# Designing a minibinder for a thioredoxin-like target

A tryptophan sits just ahead of the Cys-Gly-Pro-Cys motif in our target, a thiol-disulfide isomerase or thioredoxin from Sphaerotilaceae. All structures and binding effects here come from computation, not experiment.

Target: MSTRPTPSHDAARRGASSRALTAIASLGAALFMTLSPVHAADVGQALPVASVPGADGAPVPLYDGKAKLTYVDFWASWCGPCRESFPWMNEMQAKYGAQGLRIVAVNLDARRDDAQAFLKEVPAKVALAFDPKGGSAQRVGVRAMPSSVVLGPDGRVLMEHAGFRAEDKAELEARIAAALKAAKAP

Starting binder, 66 residues: PPFEDAELVVQLGDYYIYEKDGKFYVREVDDPRPSEFDTLEDLRKYAEFFGLDEIYEAFRRRYERQ

The two are predicted to dock like this:
Amino acid sequence: MSTRPTPSHDAARRGASSRALTAIASLGAALFMTLSPVHAADVGQALPVASVPGADGAPVPLYDGKAKLTYVDFWASWCGPCRESFPWMNEMQAKYGAQGLRIVAVNLDARRDDAQAFLKEVPAKVALAFDPKGGSAQRVGVRAMPSSVVLGPDGRVLMEHAGFRAEDKAELEARIAAALKAAKAP
Amino acid sequence: PPFEDAELVVQLGDYYIYEKDGKFYVREVDDPRPSEFDTLEDLRKYAEFFGLDEIYEAFRRRYERQ
């Protein structure tokens, strides 16, 4: 185990520590090219995860060409702000579902019983998927909890958001609404 | 300054772990948005998931000595 903790079971944070040295070479303008973070999925790239198993083990697609946007949320029962994000996600699914928004909440609990206990208190009205080994979060580069990515119909990442606070709700909703409008334009 | 109101702060590598008002927080040095946990056990589960056992143990040892 290195002295530098890694997120997502070995995913490395891009950062100033430079120990995770996957891409640091130049000064100045090459920064966005030379720091090769293994954290959140890069905007504009296809998400490196296409599906996650659902409650019955059948794959739940994260994108399938039908939804205009997919909001993918990574959560766990041990995540304090996840109790607040779920009611908001339920509201967003209800408000924007007919406009082409699909929300998928990917659970990261090692034990399903912990996820189930959480959901008894905080009901989900969105699609659920379960990743007890954390491989999807690791490939996406999730480092904060909760974390979310928004995908276009082809799986390209349109935006990401780390954490969840009540003050973020209005801005997050506005960005979702704008992305839905843009997806309809072509 | 970060952590003005924190009771205990530990830094190791690219992470801070701290306690404030009976809750626990993890943040990356370059990101001011912490992950929040209601209990030390929830923090432990987060640390296990993200491979942060070393900073968690450094924090836990200091926290439990207080």

Every swap is in the binder, and target residues are marked as such. Each mutant is built from and compared with the current lead, initially the starting binder.

## 1. Arg33Phe/Glu48Asp/Phe49Ser

Problem: Loop residue Arg33 grazes target His161 and Ala162. In the helix, Glu48 has no steady partner, while Phe49 packs against target Trp78, Leu108, Gly134 and Ala137. Do these swaps leave predicted binding unchanged?

Solution: No, it drops sharply, and no reliable pose emerges. Serine is probably too small and polar for Phe49's nonpolar patch.

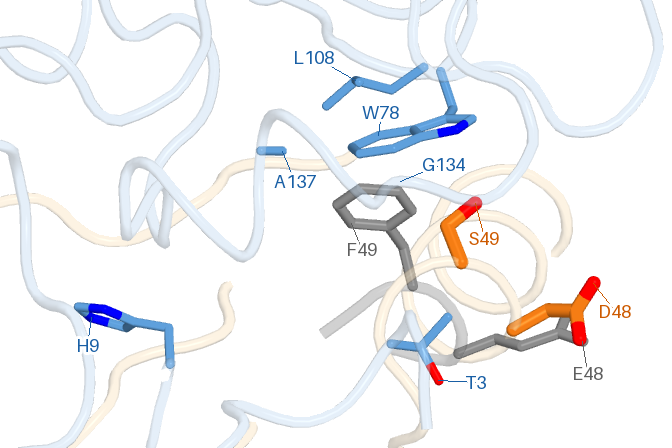
Phe49Ser and Glu48Asp near target Trp78 and Leu108, with old side chains gray, new ones orange and target residues blue. In every panel, a dashed line is a polar contact in that particular model; the discussion ignores those that don't recur across predictions.

## 2. Asp30Glu/Phe37Asp

Problem: Loop residue Asp30 has no lasting contact, and strand residue Phe37 rests on target Trp78. Is this mutant predicted to be stickier?

Solution: No, far less sticky, with an uncertain pose. A carboxylate likely suits the tryptophan ring poorly.

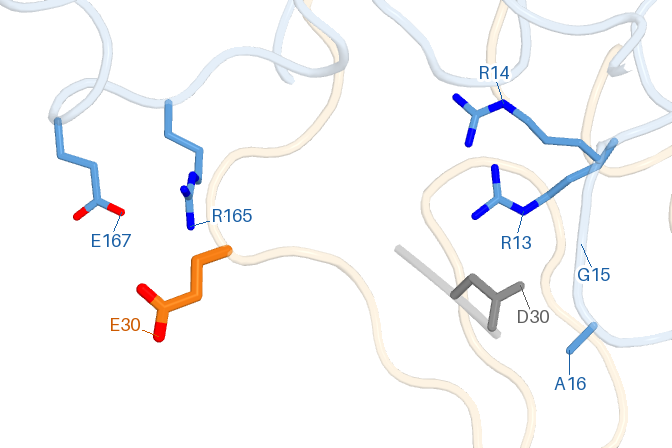
Asp30Glu with target Arg13, Arg14 and Arg165.

## 3. Glu28Gly/Asp30Pro/Phe49Gly

Problem: Strand residue Glu28 forms a salt bridge with target Arg143, Asp30 is free, and Phe49 covers the nonpolar patch. What prediction would you anticipate?

Solution: A steep decline, without a dependable pose. The glycines remove both a charge pair and a ring, and either loss could matter.

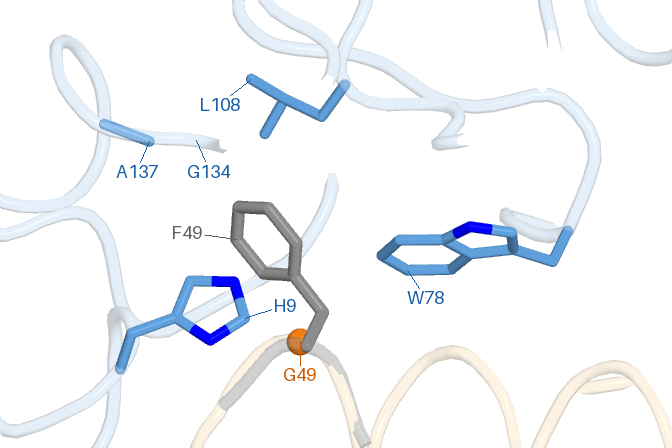
Phe49Gly with target Trp78, Leu108, Gly134 and Ala137.

## 4. Phe37Tyr/Phe49Glu

Problem: Both phenylalanines touch target Trp78. In your view, does this mutant stick better in the model?

Solution: No, much worse, and its placement is unclear. Charge on the nonpolar patch seems a likelier cause than tyrosine's added hydroxyl.

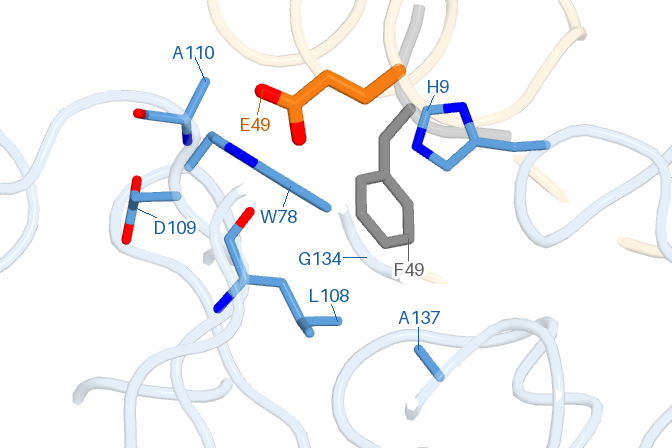
Phe49Glu with target Trp78, Leu108 and Asp109.

## 5. Leu12Phe/Lys45Ile/Phe49Leu

Problem: Strand residue Leu12 has no steady contact. Helix residue Lys45 lies against target Trp78 and pairs with target Asp114, while Phe49 covers the patch. Is computed binding unchanged?

Solution: No, it falls heavily, with no trustworthy pose. Isoleucine cannot keep the salt bridge, and leucine may cover less than a ring.

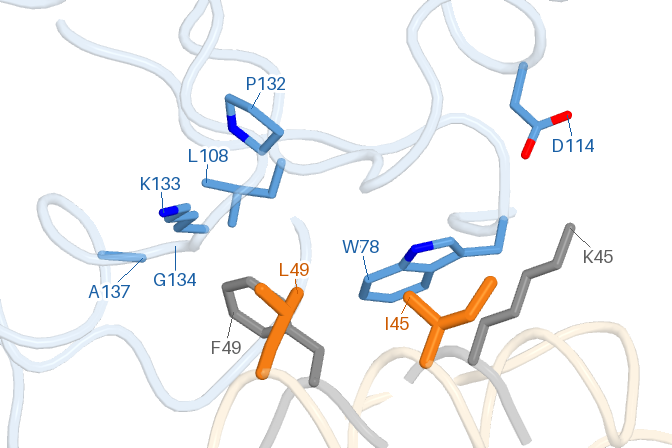
Phe49Leu and Lys45Ile with target Trp78, Leu108 and Asp114.

## 6. Asp31Val/Glu41Asp/Tyr46Phe

Problem: Asp31 (loop) and Glu41 (helix) lack steady partners. Helix residue Tyr46 touches target Trp78 and Met145 and hydrogen-bonds to the target's Arg143 backbone. Is the modelled mutant stickier?

Solution: Yes, far stickier, and it becomes the current lead. The pose shifts. Val31 packs against target Arg143, Asp41 stays free, and Phe46 keeps the packing without the hydrogen bond. Arg33 settles on target Ala162 and Gly163, and Glu36 pairs with target Arg165. Broader packing may explain the gain, but no swap is isolated.

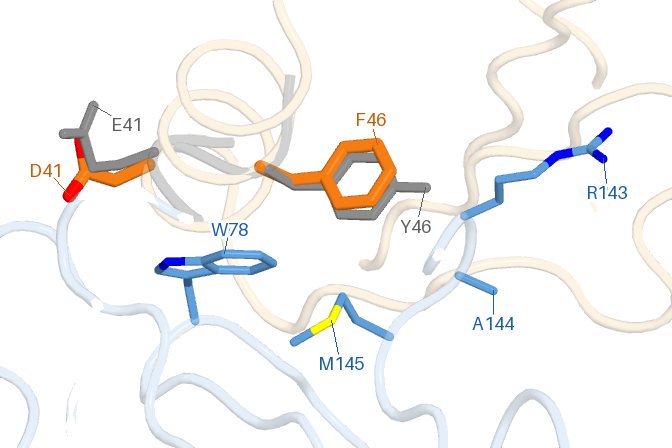
Tyr46Phe and Glu41Asp with target Trp78, Arg143 and Met145.

## 7. Glu36Asp/Phe49Val/Phe50Ser

Problem: Strand residue Glu36 shares a backbone hydrogen bond with target Gly80 and contacts target Pro81 and Arg165. Phe49 covers its patch, and its helix neighbor Phe50 meets target Val142, Arg143 and Met145. What outcome do you expect?

Solution: A large predicted decline. In a shifted pose, Asp36 loses its partners, Val49 reaches only target Trp78 and Leu108, and Ser50 skims target Gln138 and Val142. Lys45's salt bridge also breaks. The smaller side chains probably leave gaps.

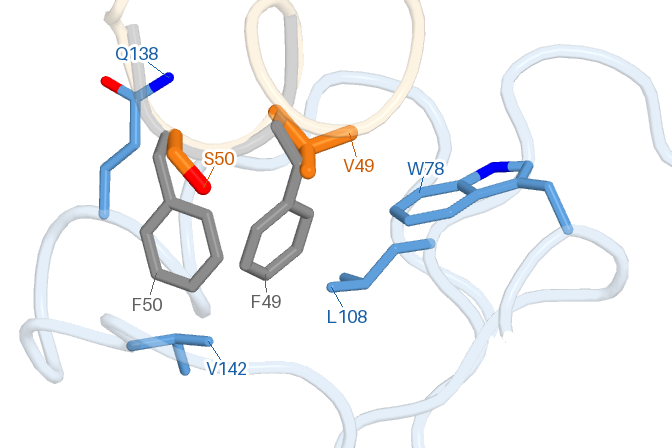
Phe49Val and Phe50Ser with target Trp78, Leu108, Gln138 and Val142.

## 8. Asp30Gly/Phe37Val

Problem: Asp30 is unpartnered, and Phe37 leans on target Trp78. Would you say these swaps improve modelled binding?

Solution: Yes, they do, and this mutant becomes the current lead. Val37 still packs against target Trp78, and Gly30 brushes target Val38. The pose moves, and Phe46 leaves target Met145. Position 37 apparently needs no ring, though the contacts do not explain the gain.

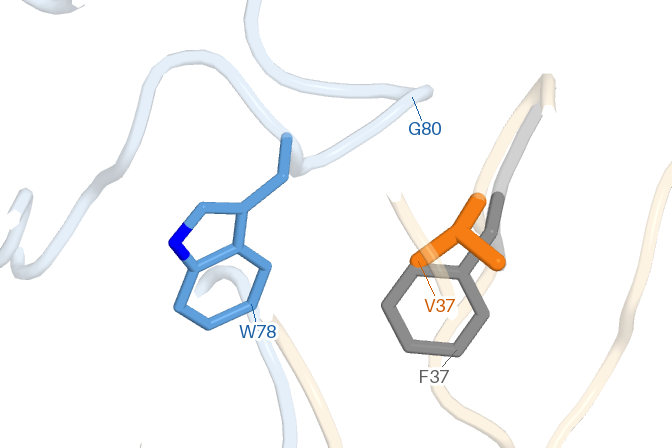
Phe37Val with target Trp78 and Gly80.

## 9. Pro2Ile/Val29Leu/Arg33Glu

Problem: Loop residues Pro2 and Val29 have no steady contacts. Arg33 rests on target Ala162 and Gly163 and pairs with target Asp168, but sits near the target's positive Arg165. Is predicted binding unchanged?

Solution: Yes, essentially, so the current lead stays. The pose shifts, Ile2 and Leu29 remain free, and Glu33 keeps only target Ala162. Relief from repulsion may offset the lost salt bridge.

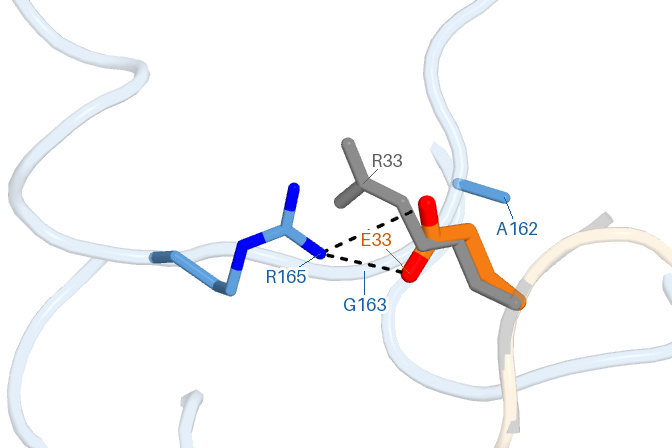
Arg33Glu with target Ala162, Gly163 and Arg165.

## 10. Glu28Phe/Phe49Leu

Problem: Glu28 pairs with target Arg143, and Phe49 now touches target Trp78, Leu108 and Gly134. Does the model find this mutant stickier?

Solution: No, much less sticky. The binder shifts, Phe28 lies against target Arg143 without a charge pair, and Leu49 misses target Gly134. Nonpolar character alone may be insufficient at either position.

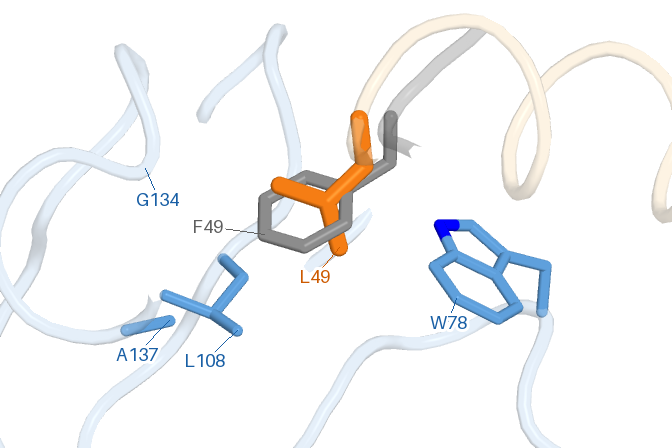
Phe49Leu with target Trp78, Leu108, Gly134 and Ala137.

## 11. Arg33Lys/Phe50Lys

Problem: Arg33 pairs with target Asp168, and Phe50 packs against target Val142, Arg143 and Met145. What would you anticipate for computed binding?

Solution: A severe decline, with no convincing pose. Position 33 has tolerated charge reversal, so suspicion falls on Lys50, which would put positive charge on a greasy surface beside an arginine.

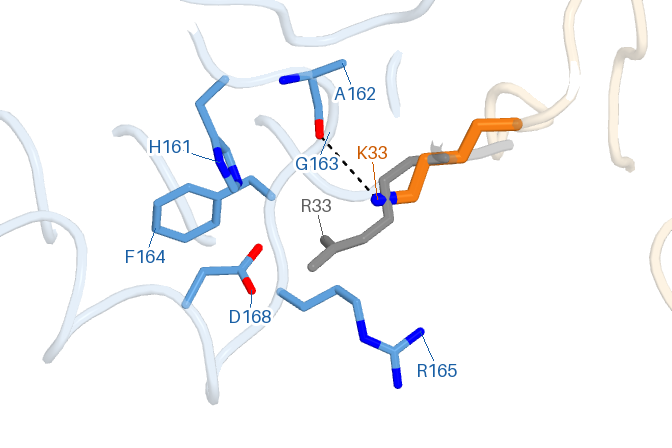
Arg33Lys with target Ala162, Arg165 and Asp168.

## 12. Glu36Lys/Val37His/Phe49Gln

Problem: Glu36 contacts target Gly80 and Pro81, while Val37 and Phe49 touch target Trp78. Do you think predicted binding improves?

Solution: No, it gets far worse, and the pose is unresolved. Polar replacements around the tryptophan probably undermine the packing.

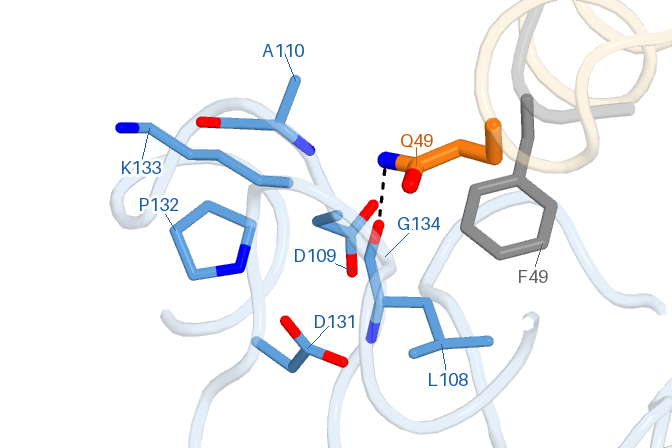
Phe49Gln with target Leu108, Asp109 and Gly134.

## 13. Glu28Thr/Arg33Met

Problem: Glu28 and Arg33 form salt bridges with target Arg143 and Asp168, respectively. Do these swaps leave modelled binding unchanged?

Solution: No, it goes down. In a shifted pose, Thr28 only grazes target Arg143, and Met33 packs against target Ala162 and Arg165. Since mutant 9 tolerates losing Arg33's bridge, Glu28's seems the costlier loss.

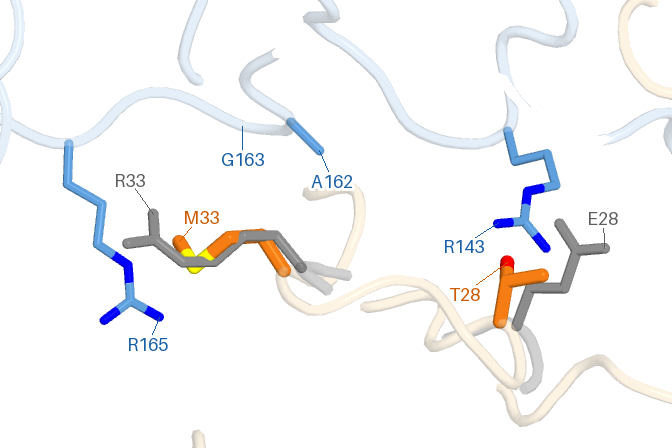
Arg33Met and Glu28Thr with target Arg143, Ala162 and Arg165.

## 14. Glu36Gln/Phe50Trp

Problem: Glu36 meets target Gly80 and Pro81, and Phe50 meets target Val142, Arg143 and Met145. Is the mutant expected to be stickier?

Solution: No, the prediction is far weaker. The pose shifts, and Gln36 keeps those contacts, but Trp50 loses target Met145. The larger ring may fit poorly, though losing Glu36's charge could also matter.

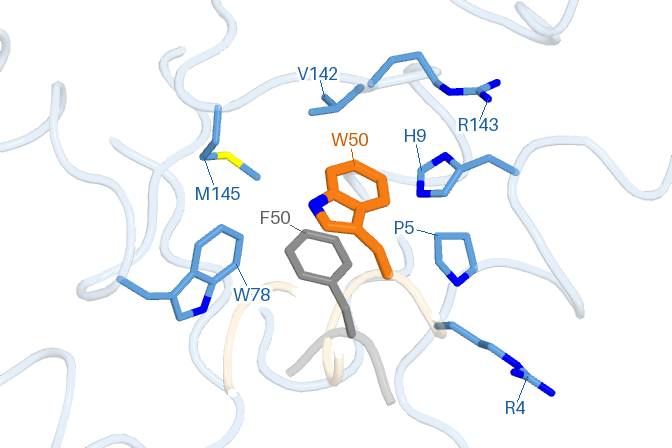
Phe50Trp with target Val142, Arg143 and Met145.

## 15. Arg33Leu/Glu36Pro/Phe46Tyr

Problem: Arg33 touches target Ala162, Gly163 and Asp168, Glu36 meets target Gly80 and Pro81, and Phe46 rests on target Trp78. What prediction do you anticipate?

Solution: A major decline. The pose moves, and Leu33 packs only against target Arg165. Pro36 and Tyr46 preserve their positions' contacts, but tyrosine's earlier hydrogen bond does not return. The contacts hardly explain so large a drop.

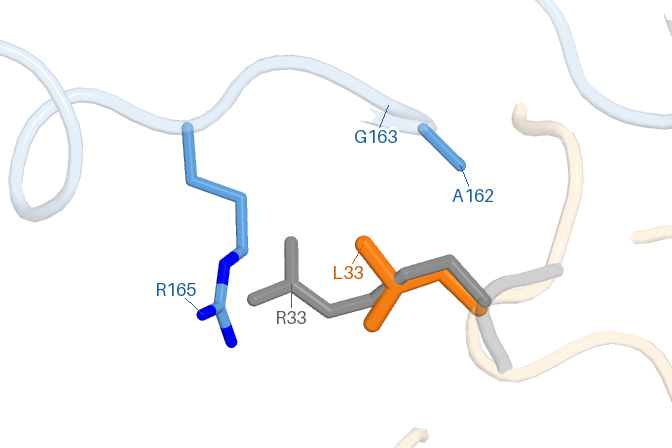
Arg33Leu with target Ala162, Gly163 and Arg165.

## 16. Gly30Phe/Ser35Tyr

Problem: Gly30 brushes target Val38, and strand residue Ser35 hydrogen-bonds to the target's Met145 backbone. What is your view: does computed binding improve?

Solution: No, it worsens greatly, leaving no credible pose. Tyrosine probably cannot fit where serine approaches the backbone, and Phe30 may distort its loop.

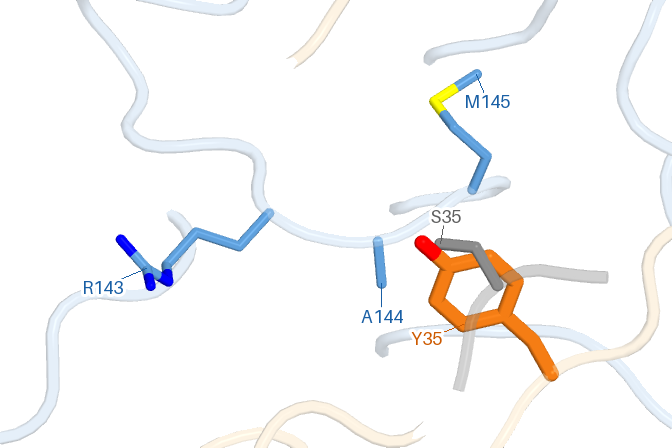
Ser35Tyr with target Arg143, Ala144 and Met145.

## 17. Pro32Phe/Asp38Asn/Asp42Tyr

Problem: In the loops, Pro32 rests on target Ala162 and Asp38 skims target Gly80. Helix residue Asp42 lies against target Trp78. Is predicted binding unchanged?

Solution: No, it drops steeply, and the placement is uncertain. The new rings may crowd the interface.

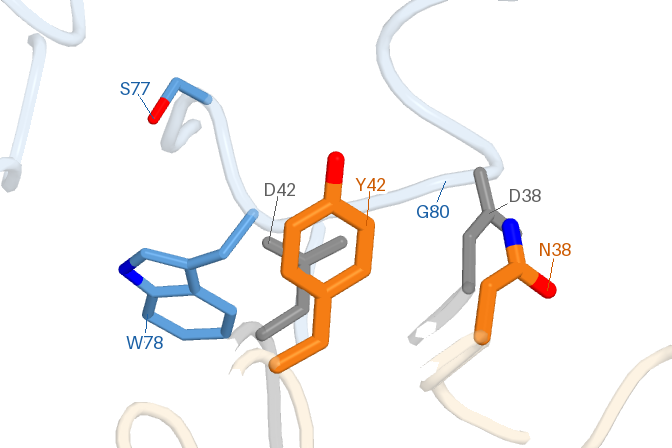
Asp42Tyr and Asp38Asn with target Ser77, Trp78 and Gly80.

## What the target wants

The best design is mutant 8, carrying Asp30Gly/Asp31Val/Phe37Val/Glu41Asp/Tyr46Phe. It has a confidently modelled interface and is predicted to bind far better than the start.

Final binder: PPFEDAELVVQLGDYYIYEKDGKFYVREVGVPRPSEVDTLDDLRKFAEFFGLDEIYEAFRRRYERQ

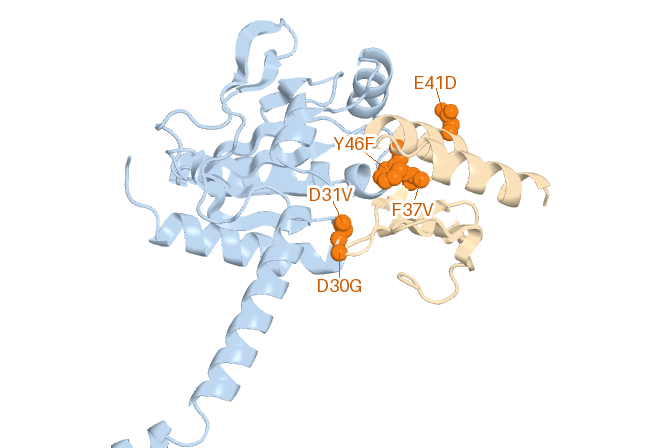
The final complex, with the target pale blue, the binder pale orange and side chains changed from the start as orange spheres.

The predictions favor enclosing target Trp78 with the binder's Val37, Asp42, Lys45, Phe46 and Phe49, with Lys45 also reaching target Asp114. They favor phenylalanine at 49, extending to target Leu108 and Gly134, and at 50, against target Val142, Arg143 and Met145. Every mutant replacing either ring fares far worse, although each carries other swaps too.

Around this core, the models favor acidic Glu28 and nonpolar Val31 at target Arg143, with small Ser35 and the backbone of Glu36 hydrogen-bonding to the target's main chain. Position 33 appears more forgiving. The predictions argue against shrinking or charging positions 49 and 50, enlarging 50, putting an acid at 37, removing Glu28's charge, and adding bulky rings at 32, 35 or 42.